# Nanobody variants against a carrier domain-containing protein

The target was a carrier domain-containing protein from Gammaproteobacteria.

Target sequence: MDSVDAVRDFIKSLLELKGESSDVSDTEPLLPAGLIDSMDVVQTVLFLEENFGVDFSVRPFTPDDFESIESISRLASLEQWRI

Starting nanobody, numbered sequentially along the chain: QVQLQESGGGLVQPGGSLRLSCAASGRISRNYALSWFRQAPGKEREFVATATLRSPLMFYADSVQGRFTVSRDNAKNTVYLQMNSLKPEDTAVYYCAILESRGFPLNQFYWGQGTQVTVSS

Predicted structure:
Amino acid sequence: MDSVDAVRDFIKSLLELKGESSDVSDTEPLLPAGLIDSMDVVQTVLFLEENFGVDFSVRPFTPDDFESIESISRLASLEQWRI
Amino acid sequence: QVQLQESGGGLVQPGGSLRLSCAASGRISRNYALSWFRQAPGKEREFVATATLRSPLMFYADSVQGRFTVSRDNAKNTVYLQMNSLKPEDTAVYYCAILESRGFPLNQFYWGQGTQVTVSS
Repeated sequence: MDSVDAVRDFIKSLLELKGESSDVSDTEPLLPAGLIDSMDVVQTVLFLEENFGVDFSVRPFTPDDFESIESISRLASLEQWRI
Repeated sequence: QVQLQESGGGLVQPGGSLRLSCAASGRISRNYALSWFRQAPGKEREFVATATLRSPLMFYADSVQGRFTVSRDNAKNTVYLQMNSLKPEDTAVYYCAILESRGFPLNQFYWGQGTQVTVSS
């Protein structure tokens, strides 16, 4: 599954579980707009570690990484996570 | 069952420091994220900081950036919040929470009882 597709599905599911609209584009602001909060970021961190091998001890994230589905997908796709 | 115990709260003058602890007991056999939240009277609970077991993830709210540091002692199943340069607006009940990974959306939250931090002259 493409990282964008997997991240999109994850974010839409996260929003639905919160009782929010999941009608979001890949570039729509998430963390800056408050569509996801810091607990949602924690959920996303675990998702990225477990599904894409992201290692935040090697690359600490910044708030910019959680700007949008597209931003999260770029983090998940970095060459350094590939086995 | 996971149980969380916060400690280290208290009364401190502005500019002072406190160190909070969150000790986890019970069975934690999976990856998890441990986070600190706080709730001031009459306000909604807000995020403070987080770390994970597998990655020393240090994500801080803007209001505490540069002043608070998360660390952990995996041998003791304990996470710490070092709070420096405390301000009256840091006054709140501080809660720790664990998000135990079980595969989204089945992840399990556990919450502590909270510890009071009061910053007042």

All structures and binding effects were computational predictions, with no experimental measurement behind them.

## 1. F59E

The F59E variant showed a loss in predicted affinity. In the binder's CDR2, Phe59 had packed against target Phe61, whereas glutamate only grazed that ring and target Ser38, Val41 and Val42. The pose shifted, and binder Thr52 and Asn107 lost hydrogen bonds. A carboxylate was probably ill suited to this largely nonpolar patch.

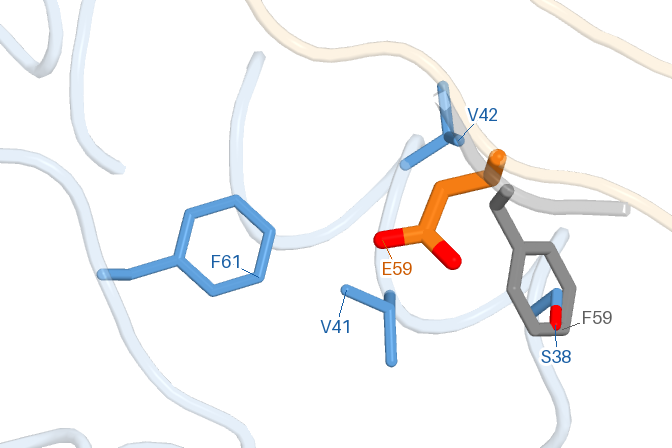
F59E near target Ser38, Val41, Val42 and Phe61, with the old side chain gray, the new one orange and target residues blue. In every panel, a dashed line is a polar contact in that particular model; a bond that most other predictions lack is treated as absent in the text.

## 2. P56G

In terms of predicted binding, P56G left the binder on par with the current lead. CDR2 Pro56 had only brushed target Ser57, and glycine made no lasting contact. In a shifted pose, binder Arg54 gained a salt bridge to target Glu50 while binder Thr52 lost its hydrogen bond to target Glu49, changes that may have offset each other.

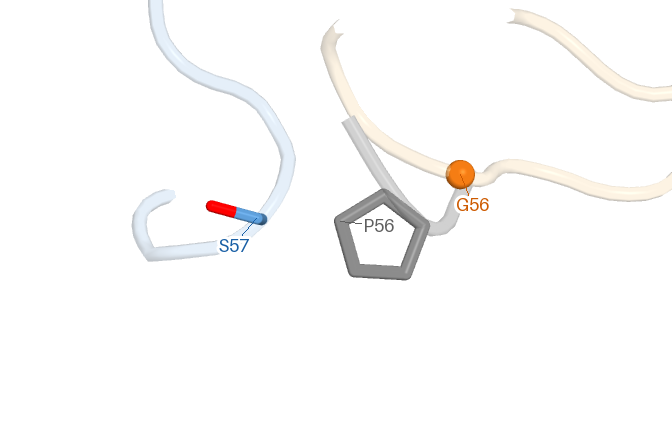
P56G beside target Ser57.

## 3. F59I

The predicted binding outlook for F59I was neutral. Isoleucine gave up the packing against target Phe61 and lay loosely by target Ser38, Val41 and Val42. Since glutamate had fared worse, nonpolar character seemed to matter more here than an aromatic ring.

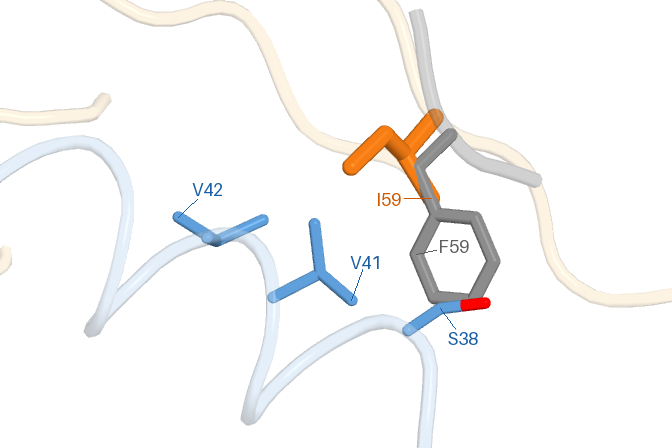
F59I near target Ser38, Val41 and Val42.

## 4. T50M

Against the target, the T50M variant was predicted to perform about as well as the current lead. CDR2 Thr50 had scarcely reached target Val42, while the longer methionine packed against target Val42, Val45 and Phe61. Binder Asn31, however, lost its hydrogen bond to target Glu49, possibly cancelling any benefit.

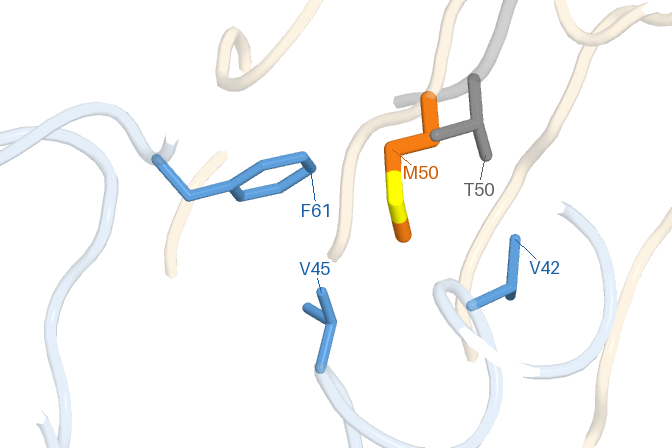
T50M with target Val42, Val45 and Phe61.

## 5. Y32P

Y32P lowered predicted affinity. CDR1 Tyr32 had made only glancing contact with target Leu46, and the variant could not be placed reliably on the target. Proline restricts the backbone and lacks an amide hydrogen, so it may have disturbed a loop shape that tyrosine supported.

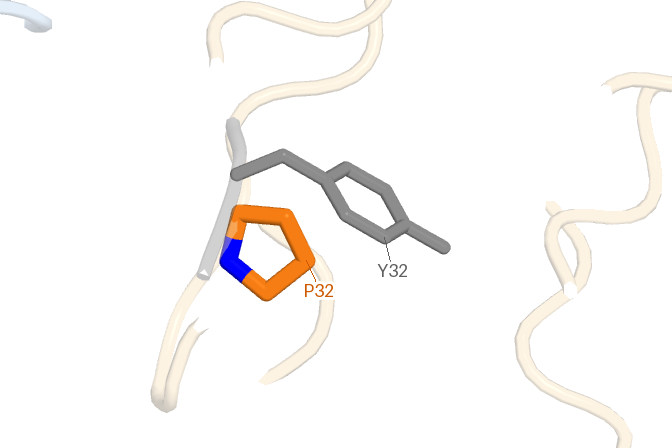
Close-up of Y32P, with no target residue near enough to be drawn.

## 6. P105S

For predicted binding, P105S made the binder far superior to the current lead. CDR3 Pro105 had rested on target Leu17, whereas serine only skimmed target Phe10. The pose shifted: binder Phe47 gained packing on target Met39, binder Phe59 reached target Val42, and binder Arg54 hydrogen-bonded to the backbone of target Glu49. Binder Thr52 and Leu99 lost contacts.

Serine's own contact did not explain the gain; removing proline's constraint may have let CDR3 settle more favorably. This variant became the current lead.

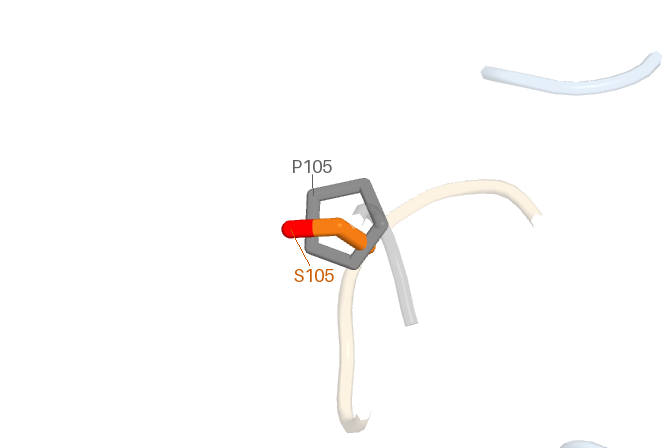
Close-up of P105S, with no target residue near enough to be drawn.

## 7. S55T

The computed binding outlook for S55T was negative. Like CDR2 Ser55, threonine hydrogen-bonded to target Glu49 and the backbone of target Phe56, and packed on the latter residue. It also reached target Ser57, but its own backbone no longer bonded to Glu49. The added methyl group may have crowded a closely fitted polar site.

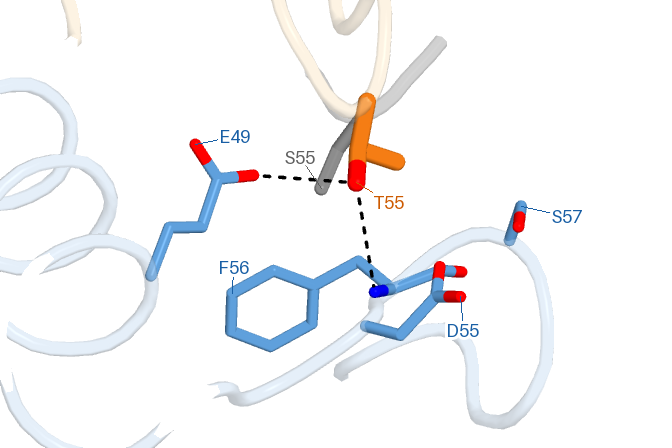
S55T among target Glu49, Asp55, Phe56 and Ser57.

## 8. S55R+F59W+G103L

The S55R+F59W+G103L variant was predicted to perform far worse than the current lead. No dependable binding mode emerged. Previously, Ser55 had hydrogen-bonded to target Glu49 and Phe56, Phe59 had covered target Val41, Val42 and Phe61, and the backbone of CDR3 Gly103 had bonded to target Asn51. Each replacement added bulk, making crowding plausible, but none could be singled out.

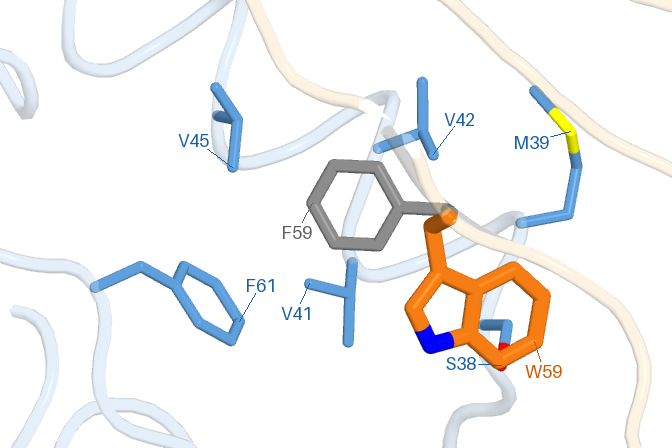
F59W, laid onto the earlier pose, near target Val41, Val42, Val45 and Phe61.

## 9. F59I

F59I, now in the P105S background, gave parity in predicted affinity. Phenylalanine had contacted target Val41, Val42 and Phe61, while isoleucine retained only Val42. A smaller hydrophobic side chain again appeared sufficient, and the current lead kept Phe59.

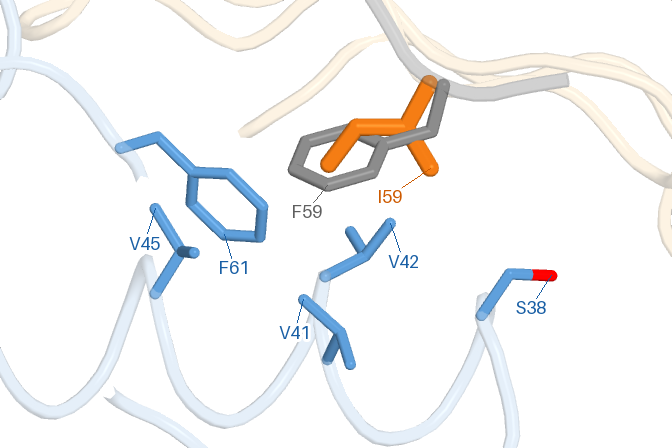
F59I near target Val41, Val42 and Phe61.

## 10. Y32L

In modelled binding, Y32L made the binder far inferior to the current lead. Leucine, like tyrosine, hardly met target Leu46. Elsewhere, binder Asn31 switched its hydrogen bond from target Glu49 to Glu50, the binder's Ser55 backbone released Glu49, and binder Phe104 left target Phe52. Together with Y32P, this suggested that Tyr32 helped position the binding loops.

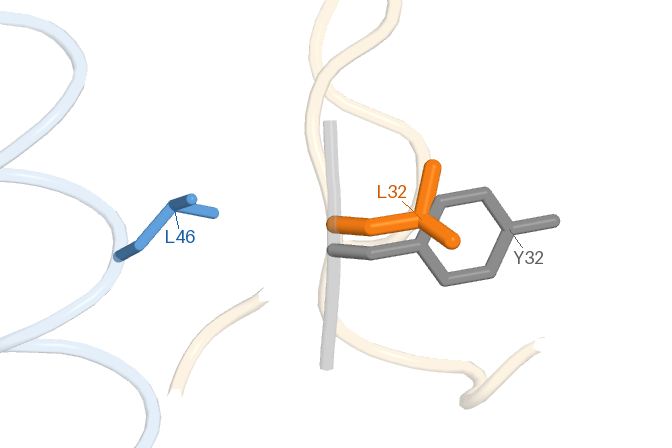
Y32L beside target Leu46.

## 11. L99I

The predicted binding outlook for L99I was positive. CDR3 Leu99 had packed on target Met39; isoleucine kept that contact and added target Leu46, although binder Asn107 lost packing on target Gln43. Branching closer to the backbone probably fitted this hydrophobic helical face better. The replacement joined P105S in the current lead.

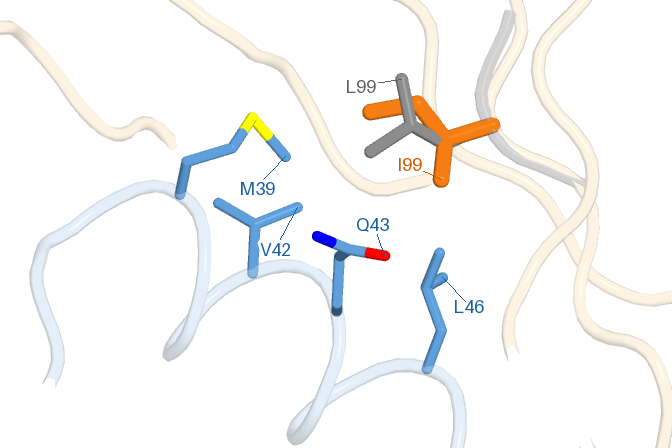
L99I with target Met39, Val42, Gln43 and Leu46.

## 12. S55A+F104I+F109Y

Against the target, S55A+F104I+F109Y was predicted to fare far worse than the current lead. Its placement was too uncertain to assign contacts. Alanine removed the Ser55 hydroxyl at target Glu49 and Phe56. In CDR3, isoleucine replaced the Phe104 ring that had nestled among target Ala6, Phe47, Asn51 and Phe52, and tyrosine added a hydroxyl where Phe109 had met target Gln43. Their individual effects could not be separated.

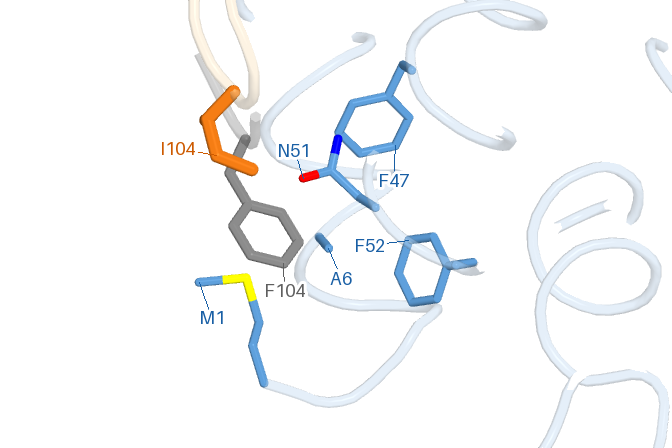
F104I near target Ala6, Phe47, Asn51 and Phe52.

## 13. L57D

L57D brought a large loss in predicted affinity. CDR2 Leu57 had packed against target Val45, Phe56 and Phe61, whereas aspartate only grazed target Phe56, Pro60 and Phe61. Neighboring binder residues Arg54 and Ser55 lost polar interactions with target Glu50 and Glu49, respectively. A short, charged side chain probably could not anchor the loop on this hydrophobic surface.

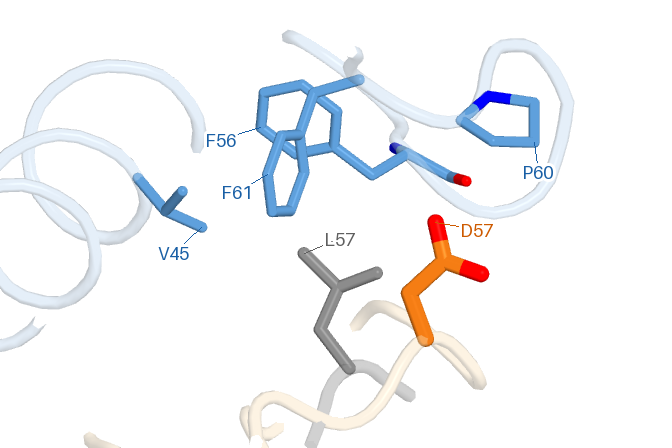
L57D near target Val45, Phe56, Pro60 and Phe61.

## 14. R30K+S101K+F109Y

In terms of predicted binding, R30K+S101K+F109Y left the binder far inferior to the current lead. Modelling yielded no trustworthy complex. CDR1 Arg30 had formed a salt bridge with target Glu50, CDR3 Ser101 had lain against that same glutamate, and Phe109 had contacted target Gln43. Despite its complementary charge, lysine may have been too long for position 101. F109Y was also suspect, having appeared in an earlier unfavorable combination, but neither was tested alone.

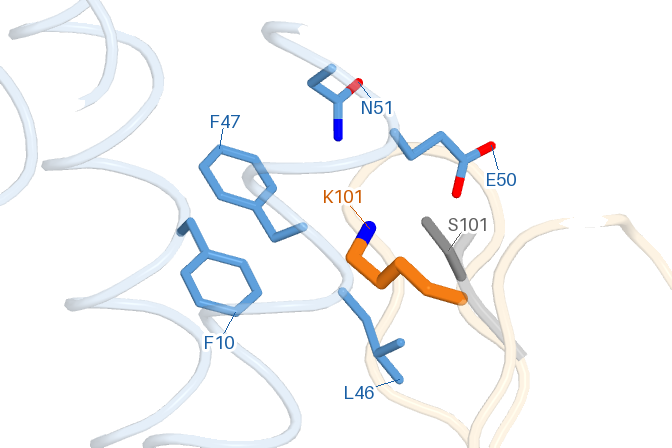
S101K near target Leu46, Phe47, Glu50 and Asn51.

## 15. F104Y

The computed binding outlook for F104Y was neutral. Tyrosine preserved the ring's contacts with target Ala6, Phe47, Asn51 and Phe52 and also reached target Met1. The site apparently accommodated a hydroxyl without rewarding it, so Phe104 was retained.

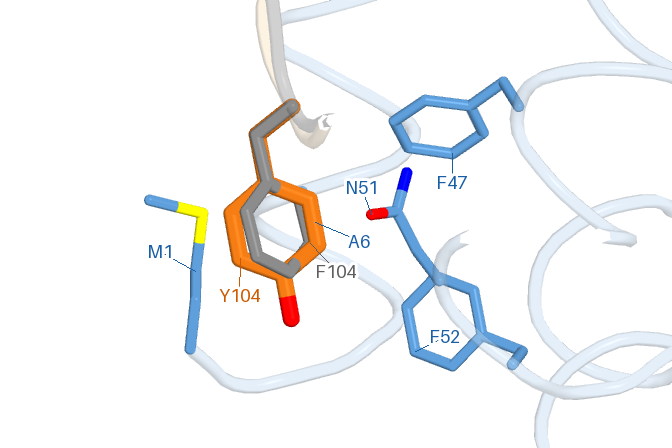
F104Y among target Met1, Ala6, Phe47, Asn51 and Phe52.

## 16. R30S+N31S+S101A

The R30S+N31S+S101A variant was predicted to perform better than the current lead. Ser30 gave up arginine's salt bridge with target Glu50. Ser31 kept asparagine's hydrogen bond to target Glu49 and added one from its backbone to Glu50. Ala101 stayed against Glu50 and gained packing on target Leu46.

Binder Arg54 also lost its salt bridge to Glu50, suggesting that a close fit of small residues could outweigh charge pairing there. No single replacement could be credited, and all were carried forward.

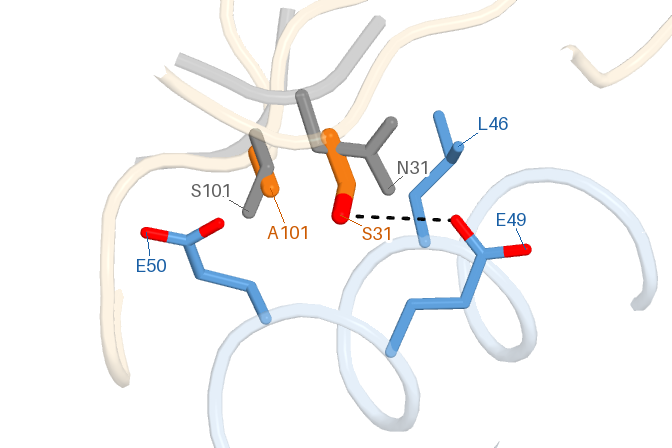
N31S and S101A with target Leu46, Glu49 and Glu50.

## Final design and target preferences

The best design overall carried R30S+N31S+L99I+S101A+P105S. It had a confidently modelled interface and was predicted to bind far better than the starting nanobody.

Final sequence: QVQLQESGGGLVQPGGSLRLSCAASGRISSSYALSWFRQAPGKEREFVATATLRSPLMFYADSVQGRFTVSRDNAKNTVYLQMNSLKPEDTAVYYCAIIEARGFSLNQFYWGQGTQVTVSS

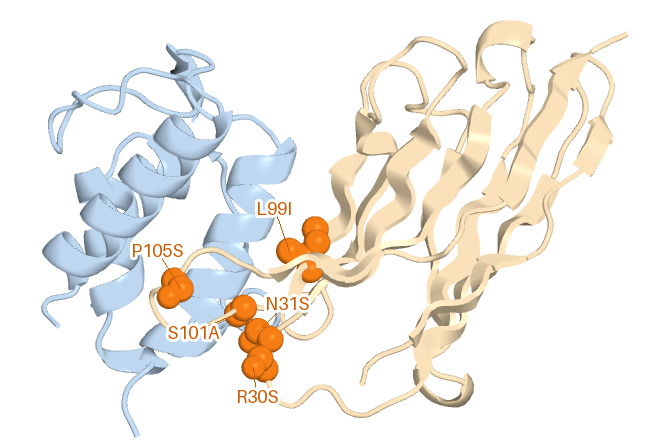
The final complex, with the target pale blue, the binder pale orange and side chains differing from the start as orange spheres.

The predictions favored hydrophobic coverage of the target surface from Met39 to Leu46 and at Phe56 and Phe61. On the binder, this meant Leu57, phenylalanine or isoleucine at 59, and Ile99, with framework Phe37 and Phe47 against target Met39. Either phenylalanine or tyrosine at binder position 104 suited the site around target Phe47 and Phe52.

Near target Glu49 and Glu50, the models favored small binder residues: Ser55 for its hydrogen bonds, and Ser30, Ser31 and Ala101 as a group. They also favored keeping Tyr32 and placing serine rather than proline at 105, although both touched the target only lightly.

The predictions argued against acidic residues at binder positions 57 and 59, threonine at 55, and proline or leucine at 32. Bulkier residues at 55, 59, 101 and 103, and tyrosine at 109, warranted caution as well, though the large losses involving them came only from combined replacements.